# Nanobody substitutions at a helical site on a Burkholderiales ATPase

A protein surface that mixes leucines with charged side chains poses a double problem: a binder must cover hydrocarbon without stranding the neighboring charges away from water or a partner. The target, an ATPase with chaperone activity from Burkholderiales, presented such a surface, built mostly from helices.

The target sequence, possibly a single domain, was: MSDDQLTPLPESFLALLGGRPVRGQAAQAELRGRYELCEDLASTLVPSAQALLHDDGLTEEDVLWRCHLGLAQPASGLQPGEAGWVVRRLAELLNWPCPPLDEAA

The starting binder, a 119-residue nanobody, was: EVQLVESGGGLVQPGGSLRLSCAASGFNFKLAIMSWVRQAPGKGLEWVATIDGIIGWADYVDSVKGRFTISRDNAKKSLYLQMNSLRAEDTAVYYCAKVDPRRSSEFYRGQGTLVTVSS

Predicted complex (target, then binder):
């Protein structure tokens, strides 16, 4: 079955496109793949974020900025805006307040 | 407190190899972003390589790509720089560095280890 039948992607993730249209099955499949990668990455980081909070005496905000620092580097393989999205999602999964990452995106 | 002690520097001929080590203590090593930086005589600090142990990437300045490899051993709390195909321009004091997560523009470093590549 075509990827056009999949559930709509979260509005927060679509906002990263900056208004660019996504047309066709291949482009929509690639976008869904980016979303799933980012969602999985946020989930995988939960234990690391908890360890940073526990072991280093950092605040929740410090831990989220540390994760953003590493994700925002070009070597991470993330596309523009994805690091901010991953950290916001990580904060949601942890039930932590999220700092204003818009300025760091 | 953060402590970083570099070792393994020395005199080597062009084309040779050296492995630098950095013993770390006073912080959660496995979760840190760690770097090597260097300072050639009379020059400023130059970033060489960085490894992020959480996200799982390493990156290098273009001039050392393919020749240098950054690595880490979490059990020994040690950071390494394998330097192959050394050139005269690699001559510098090499520093192990830890990024301060509370102040992302700042880092801690040790006293450094001298690498001299003499043709």
């Amino acid at each position: 079955m075509s990827d056009d039948q999949l559930t709509p992607l979260p509005e927060s993730f679509l906002a990263l496109l900056g208004g660019r249209p996504v047309r066709g099955q291949a482009a929509q499949a690639e976008l869904r793949g980016r979303y799933e990668l980012c969602e999985d990455l946020a989930s995988t980081l939960v234990p690391s974020a908890q360890a940073l909070l526990h072991d280093d005496g950092l605040t929740e905000e410090d831990v989220l900025w540390r994760c953003h620092l590493g994700l925002a580097q070009p070597a991470s393989g993330l596309q523009p805006g994805e690091a901010g999205w991953v950290v916001r999602r990580l904060a949601e999964l942890l039930n932590w307040p999220c700092p204003p990452l818009d300025e760091a995106a | 407190e953060v402590q970083l002690v570099e070792s393994g520097g020395g005199l080597v001929q062009p084309g040779g190899s050296l492995r630098l080590s950095c013993a770390a203590s006073g912080f959660n090593f496995k979760l840190a972003i760690m770097s090597w930086v260097r300072q050639a005589p009379g020059k400023g600090l130059e970033w060489v390589a960085t490894i992020d142990g959480i996200i799982g990437w390493a990156d290098y300045v273009d001039s050392v790509k393919g020749r240098f490899t950054i690595s880490r051993d979490n059990a020994k709390k040690s950071l390494y720089l394998q330097m192959n195909s050394l050139r005269a321009e690699d001559t510098a004091v090499y520093y192990c560095a830890k990024v301060d997560p509370r102040r992302s523009s700042e880092f801690y470093r040790g006293q450094g280890t001298l690498v001299t590549v003499s043709s």

All structures and binding outcomes described here were computed rather than measured. Residues are numbered sequentially along each chain, not by an antibody convention, and every substitution was made in the binder's recognition loops, CDR1 to CDR3.

## Trial 1: I33V and D59M

What I33V and D59M did, in the prediction, was reduce binding sharply. In the starting binder, Ile33 of CDR1 lay against the target's Arg66 and Leu69, and Asp59 of CDR2 against its Ala75. The variant could not be placed reliably, and neither substitution could be blamed alone. The starting design was kept.

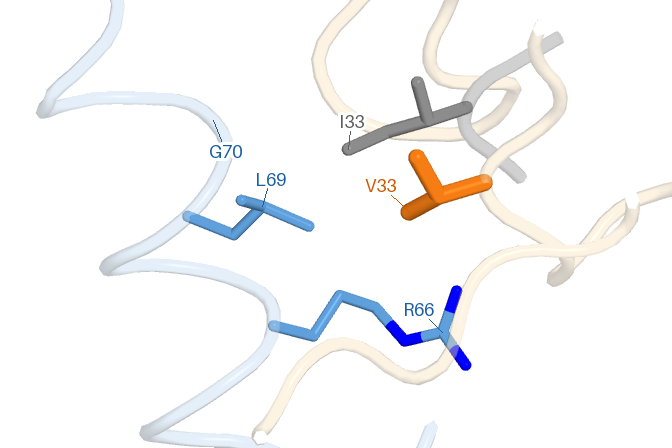
I33V is shown beside target Arg66, Leu69 and Gly70, with the old side chain gray, the new one orange and target residues blue. Each close-up shows one of several predicted models, with close polar atoms joined by dashes; the text follows the consensus of the predictions, so the two can differ.

## Trial 2: I54L

Introducing I54L was expected to raise binding. This CDR2 side chain stayed against target Arg66 but exchanged target Leu52 for Leu45. Leucine has the same volume as isoleucine but branches farther from the backbone, so the gain probably reflected shape. The variant became the best design so far.

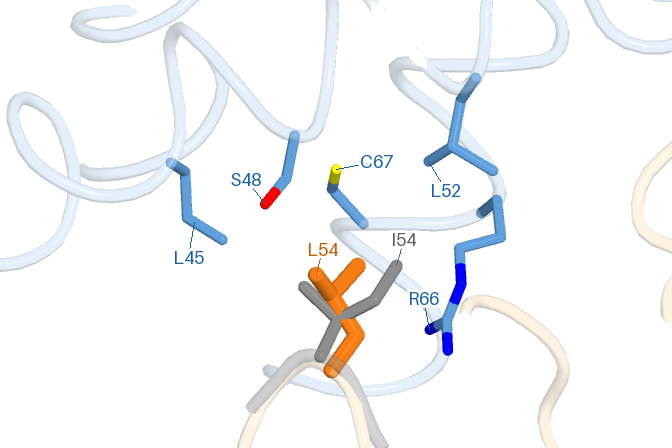
I54L is shown with target Leu45, Leu52 and Arg66.

## Trial 3: L31W

Modeling suggested that, upon L31W, the binder roughly retained its affinity. In CDR1, tryptophan kept leucine's contact with target Leu52 but not Ala51, while packing shifted elsewhere. The backbone hydrogen bond to target Arg66 survived, perhaps explaining the tolerance, since such a bond needs no particular side chain. Leu31 stayed in the binder.

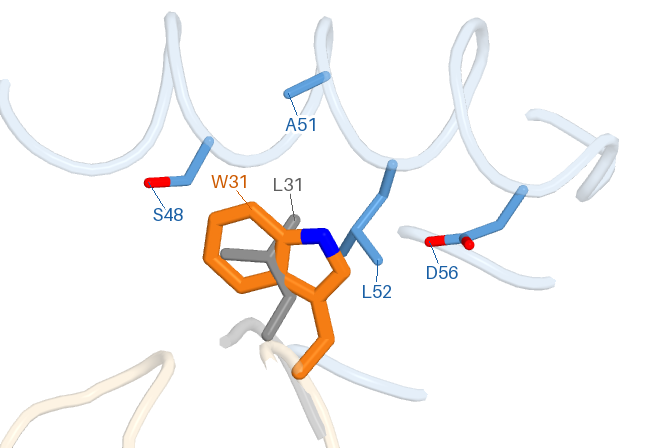
L31W is shown with target Ser48, Ala51, Leu52 and Asp56.

## Trial 4: I33L and P101V

Predicted binding after I33L and P101V was about unchanged. Binder Leu33 held target Leu69 but no longer reached Arg66, while Val101 in CDR3 rested on that arginine as proline had. Both positions remained nonpolar and similar in size. The pair was not carried forward.

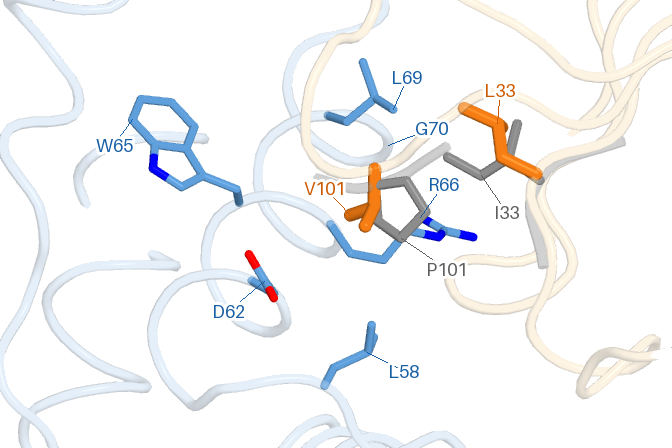
I33L and P101V are shown with target Trp65, Arg66 and Leu69.

## Trial 5: I33E and W57N

Judged against the best design so far, I33E with W57N conferred greatly diminished predicted binding, and no dependable complex emerged. Binder Trp57 in CDR2 had hydrogen-bonded to the backbone of target Gly70 and covered Gly70, Gln73, Ala75 and Ser76. Asparagine offers much less surface, while glutamate put charge where isoleucine had met target Leu69. Either could have been responsible, and both were dropped.

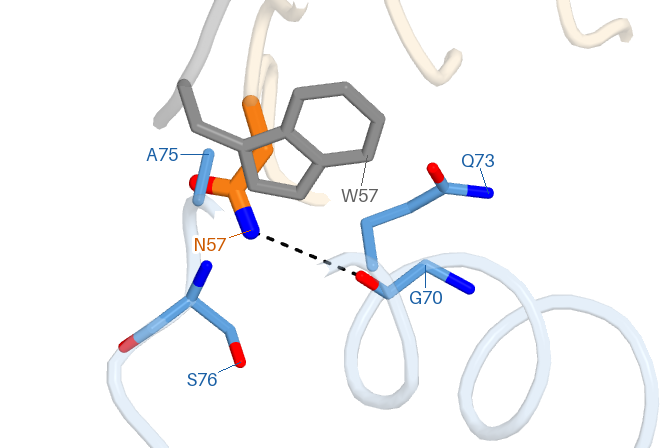
W57N is shown with target Gly70, Gln73, Ala75 and Ser76.

## Trial 6: L54Y

In the calculations, L54Y was predicted to weaken binding severely. Binder Leu54 had fitted against target Leu45 and Arg66, whereas the tyrosine variant had no trustworthy placement. A larger, rigid ring plausibly overfilled this space, and leucine was retained.

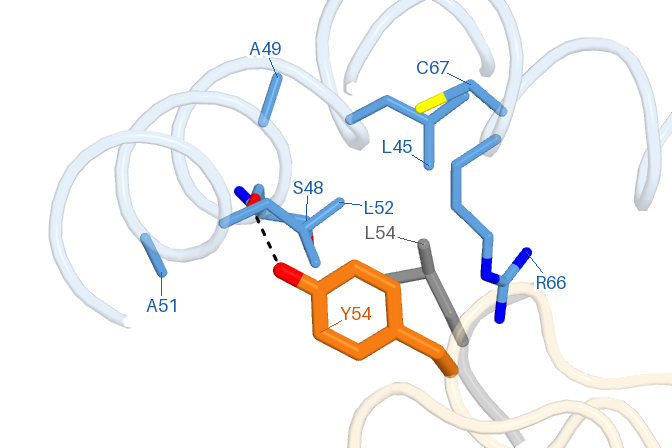
L54Y is shown with target Leu45, Ser48, Leu52 and Arg66.

## Trial 7: W57V and R102Y

The computed effect of W57V and R102Y was, in essence, a large loss of binding. Binder Val57 still touched target Ala75 and Ser76 but gave up Gln73 and Gly70, including the hydrogen bond. In CDR3, Arg102 had formed a salt bridge with target Asp62, whereas neutral Tyr102 only grazed target Arg66. Both losses may have mattered, and the pair was discarded.

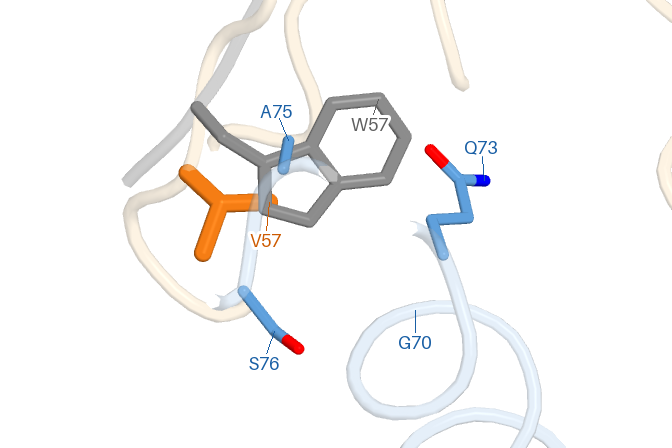
W57V is shown with target Gly70, Gln73, Ala75 and Ser76.

## Trial 8: L31A and I33E

Introducing L31A and I33E was expected to lower binding steeply, and left the binder's position uncertain. Alanine shortened the side chain that had met target Ala51 and Leu52. Glutamate might in principle pair with target Arg66, but burying its charge beside target Leu69 could be costly. Neither substitution was kept.

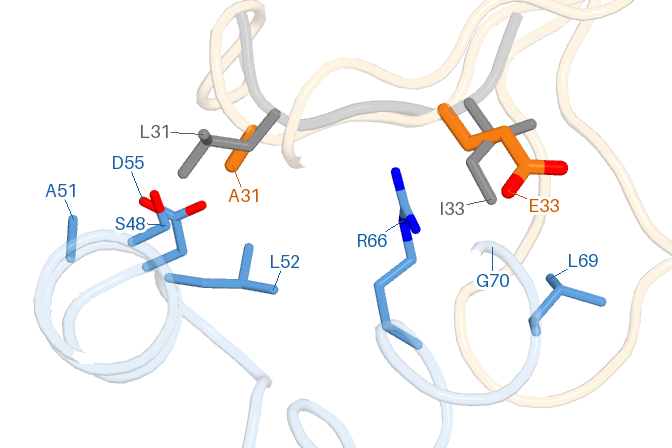
L31A and I33E are shown with target Ala51, Leu52, Arg66 and Leu69.

## Trial 9: A32Y and I55L

Modeling suggested that, upon A32Y and I55L, the binder gained affinity. Ala32 in CDR1 had scarcely reached target Arg66, but tyrosine lay against target Leu52 and Asp56 and hydrogen-bonded to the latter. A ring with a polar edge can serve both kinds of neighbor. In CDR2, Leu55 kept isoleucine's contacts with target Gly70 and Leu71 but lost Leu45. Binder Pro101 also gained a backbone hydrogen bond to target Arg66. The contributions could not be separated, and both substitutions entered the best design so far.

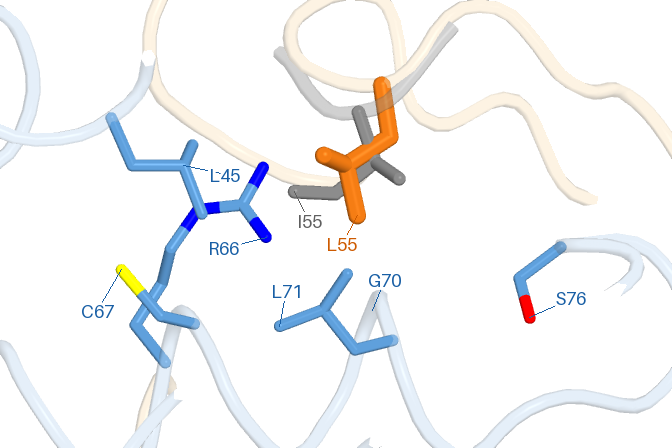
I55L is shown with target Leu45, Gly70 and Leu71.

## Trial 10: A58I and S104R

Against the best design so far, A58I with S104R conferred much weaker predicted binding. Binder position 58 in CDR2 only brushed target Ala75, before and after. In CDR3, Ser104 had touched target Leu69, but arginine found no stable partner. The binder also lost Pro101's backbone hydrogen bond and Arg102's salt bridge to target Glu61. CDR3 appeared disturbed, though the contacts did not reveal by which substitution. Both were set aside.

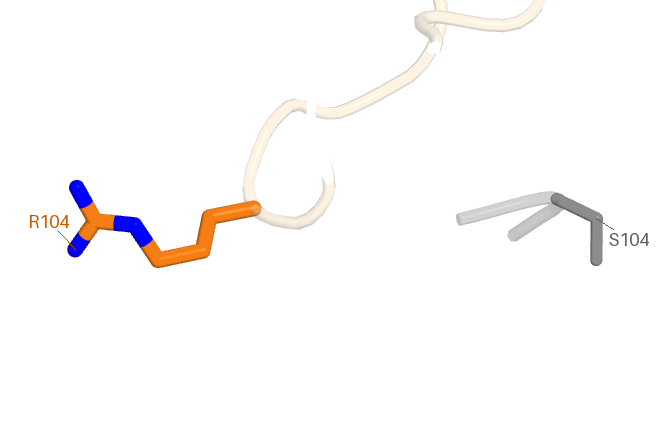
S104R is shown with the old binder laid onto the new pose and no target residue near enough to draw.

## Trial 11: I33V

I33V alone was predicted to weaken binding greatly. Binder Ile33 had contacted target Arg66 and Leu69, and with valine no credible arrangement was found. Losing a single methylene group apparently left the side chain too short, which might also account for the first trial. Isoleucine stayed.

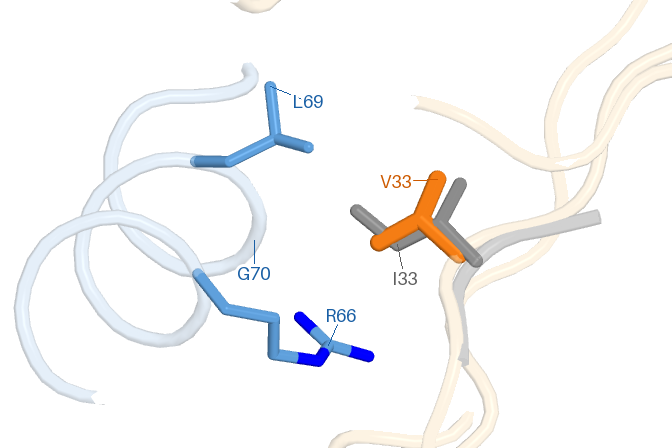
I33V is shown with target Arg66, Leu69 and Gly70.

## Trial 12: Y32D and I33E

Modeled binding after Y32D and I33E was far lower, with no reliable complex to inspect. Aspartate replaced the ring that had bonded to target Asp56, possibly setting like charges together, while glutamate again replaced the hydrocarbon facing target Arg66 and Leu69. The pair was rejected.

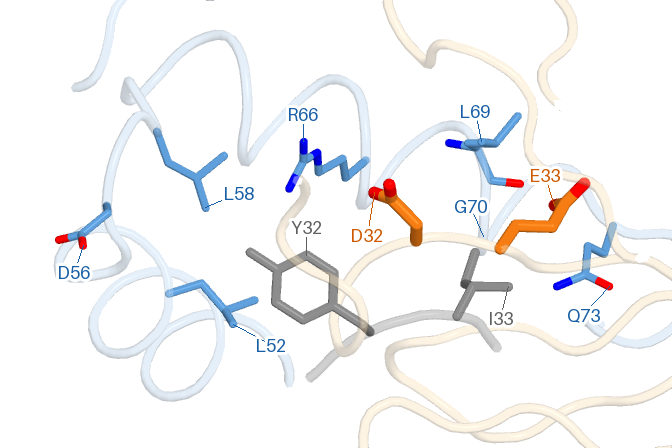
Y32D and I33E are shown with target Leu52, Asp56, Arg66 and Leu69.

## Trial 13: Y32H and S104R

What Y32H and S104R did was boost predicted binding. Binder His32 preserved tyrosine's packing on target Leu52 and Asp56 and its hydrogen bond. Binder Arg104 traded serine's contact with target Leu69 for salt bridges to Glu61 and Asp62 and packing against Trp65, a setting suited to a long, positive side chain. Binder Val99 also reached that tryptophan, although Pro101 left target Arg66.

The same arginine had lacked a partner in trial 10, so its value seemed to depend on the accompanying residues. Both substitutions joined the best design so far.

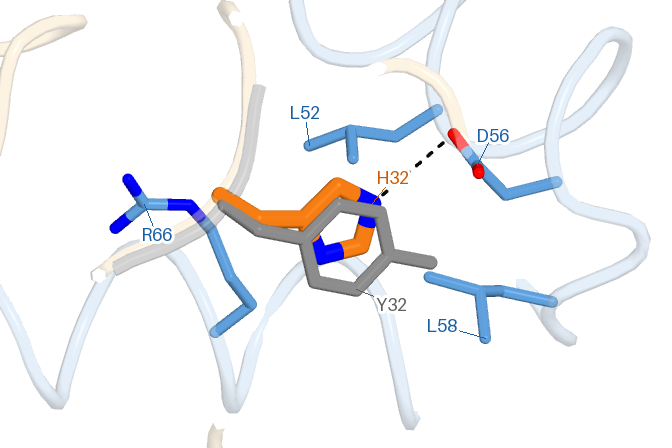
Y32H is shown with target Leu52, Asp56, Leu58 and Arg66.

## Trial 14: D52T and D59R

Introducing D52T and D59R was expected to lower binding drastically. In CDR2, Asp52 had formed a salt bridge with target Arg66, and Asp59 had touched target Ala75. The variant's placement was doubtful. Losing the arginine's countercharge was a plausible cause, but was not tested alone. Both aspartates remained.

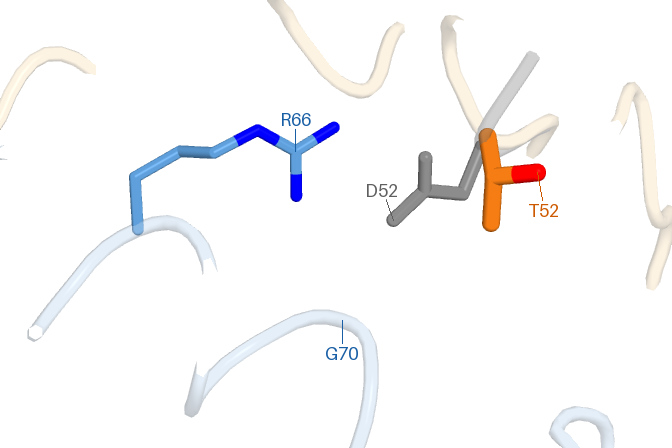
D52T is shown with target Arg66 and Gly70, the variant laid onto the earlier design's pose.

## Trial 15: V99I and R104P

Modeling suggested that, upon V99I and R104P, the binder lost affinity. Val99 in CDR3 had rested on target Trp65 and Leu69, whereas isoleucine only skimmed Leu69. Binder Pro104 touched that leucine too, but surrendered arginine's salt bridges and its contact with target Trp65. Binder Arg102 took over the bridges to target Glu61 and Asp62, apparently without fully compensating. The pair was not adopted.

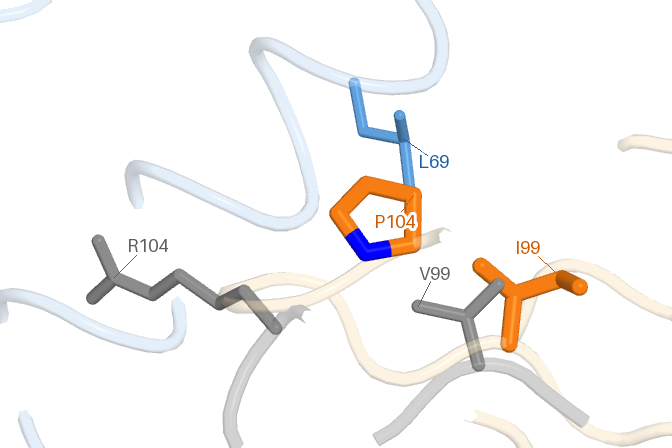
V99I and R104P are shown with target Leu69, the old binder laid onto the new pose.

## Trial 16: I33W

Judged against the best design so far, I33W conferred far poorer predicted binding, and no convincing complex formed. The bulky indole probably could not fit where isoleucine had met target Arg66 and Leu69, and it was not kept.

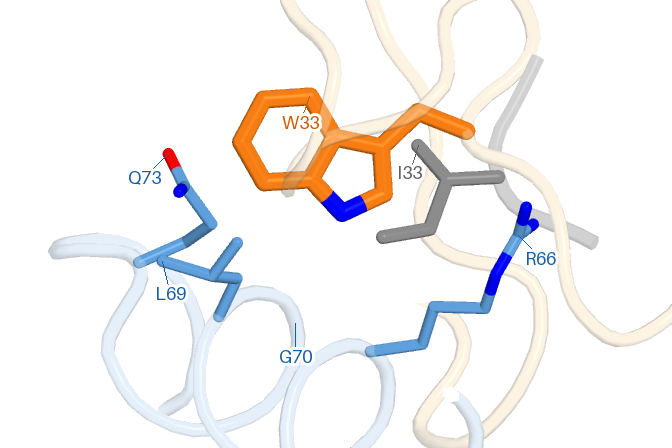
I33W is shown with target Arg66, Leu69, Gly70 and Gln73.

## The resulting design and the target's preferences

The best design overall came from trial 13. It differed from the start by A32H, I54L, I55L and S104R, and was predicted to bind far better, through a confidently modeled interface.

Its sequence was: EVQLVESGGGLVQPGGSLRLSCAASGFNFKLHIMSWVRQAPGKGLEWVATIDGLLGWADYVDSVKGRFTISRDNAKKSLYLQMNSLRAEDTAVYYCAKVDPRRRSEFYRGQGTLVTVSS

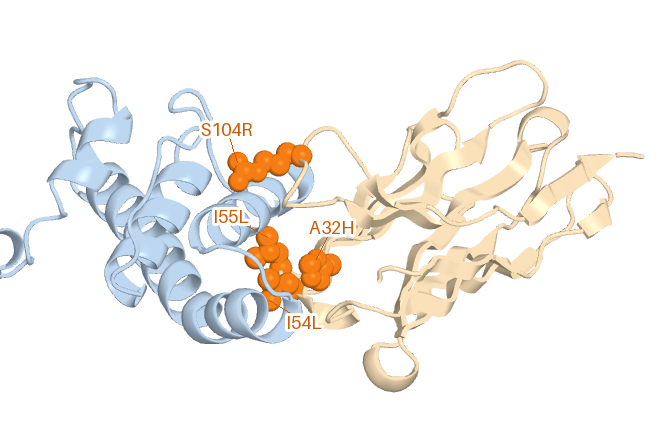
The final complex is shown with the target pale blue, the binder pale orange and side chains that differ from the start as orange spheres.

The predictions favored closely sized aliphatic side chains at the center: binder Ile33 against target Arg66 and Leu69, binder Leu54 against Leu45, Ser48 and Arg66, and binder Leu55 against Leu45, Gly70 and Leu71. Binder position 33 tolerated leucine in a paired change, but valine, tryptophan and every variant carrying glutamate there fared badly, as did tyrosine at 54. Position 31 was more forgiving of bulk.

Around this center, the favored binder matched the target's polar groups. Its Asp52 paired with target Arg66, its Trp57 bonded to the Gly70 backbone, a hydrogen-bonding ring at 32 met Asp56, and a CDR3 arginine engaged Glu61 and Asp62. These preferences rested on paired substitutions and were less certain, but the predictions argued against removing those charges, shrinking Trp57, or placing an acid beside target Asp56.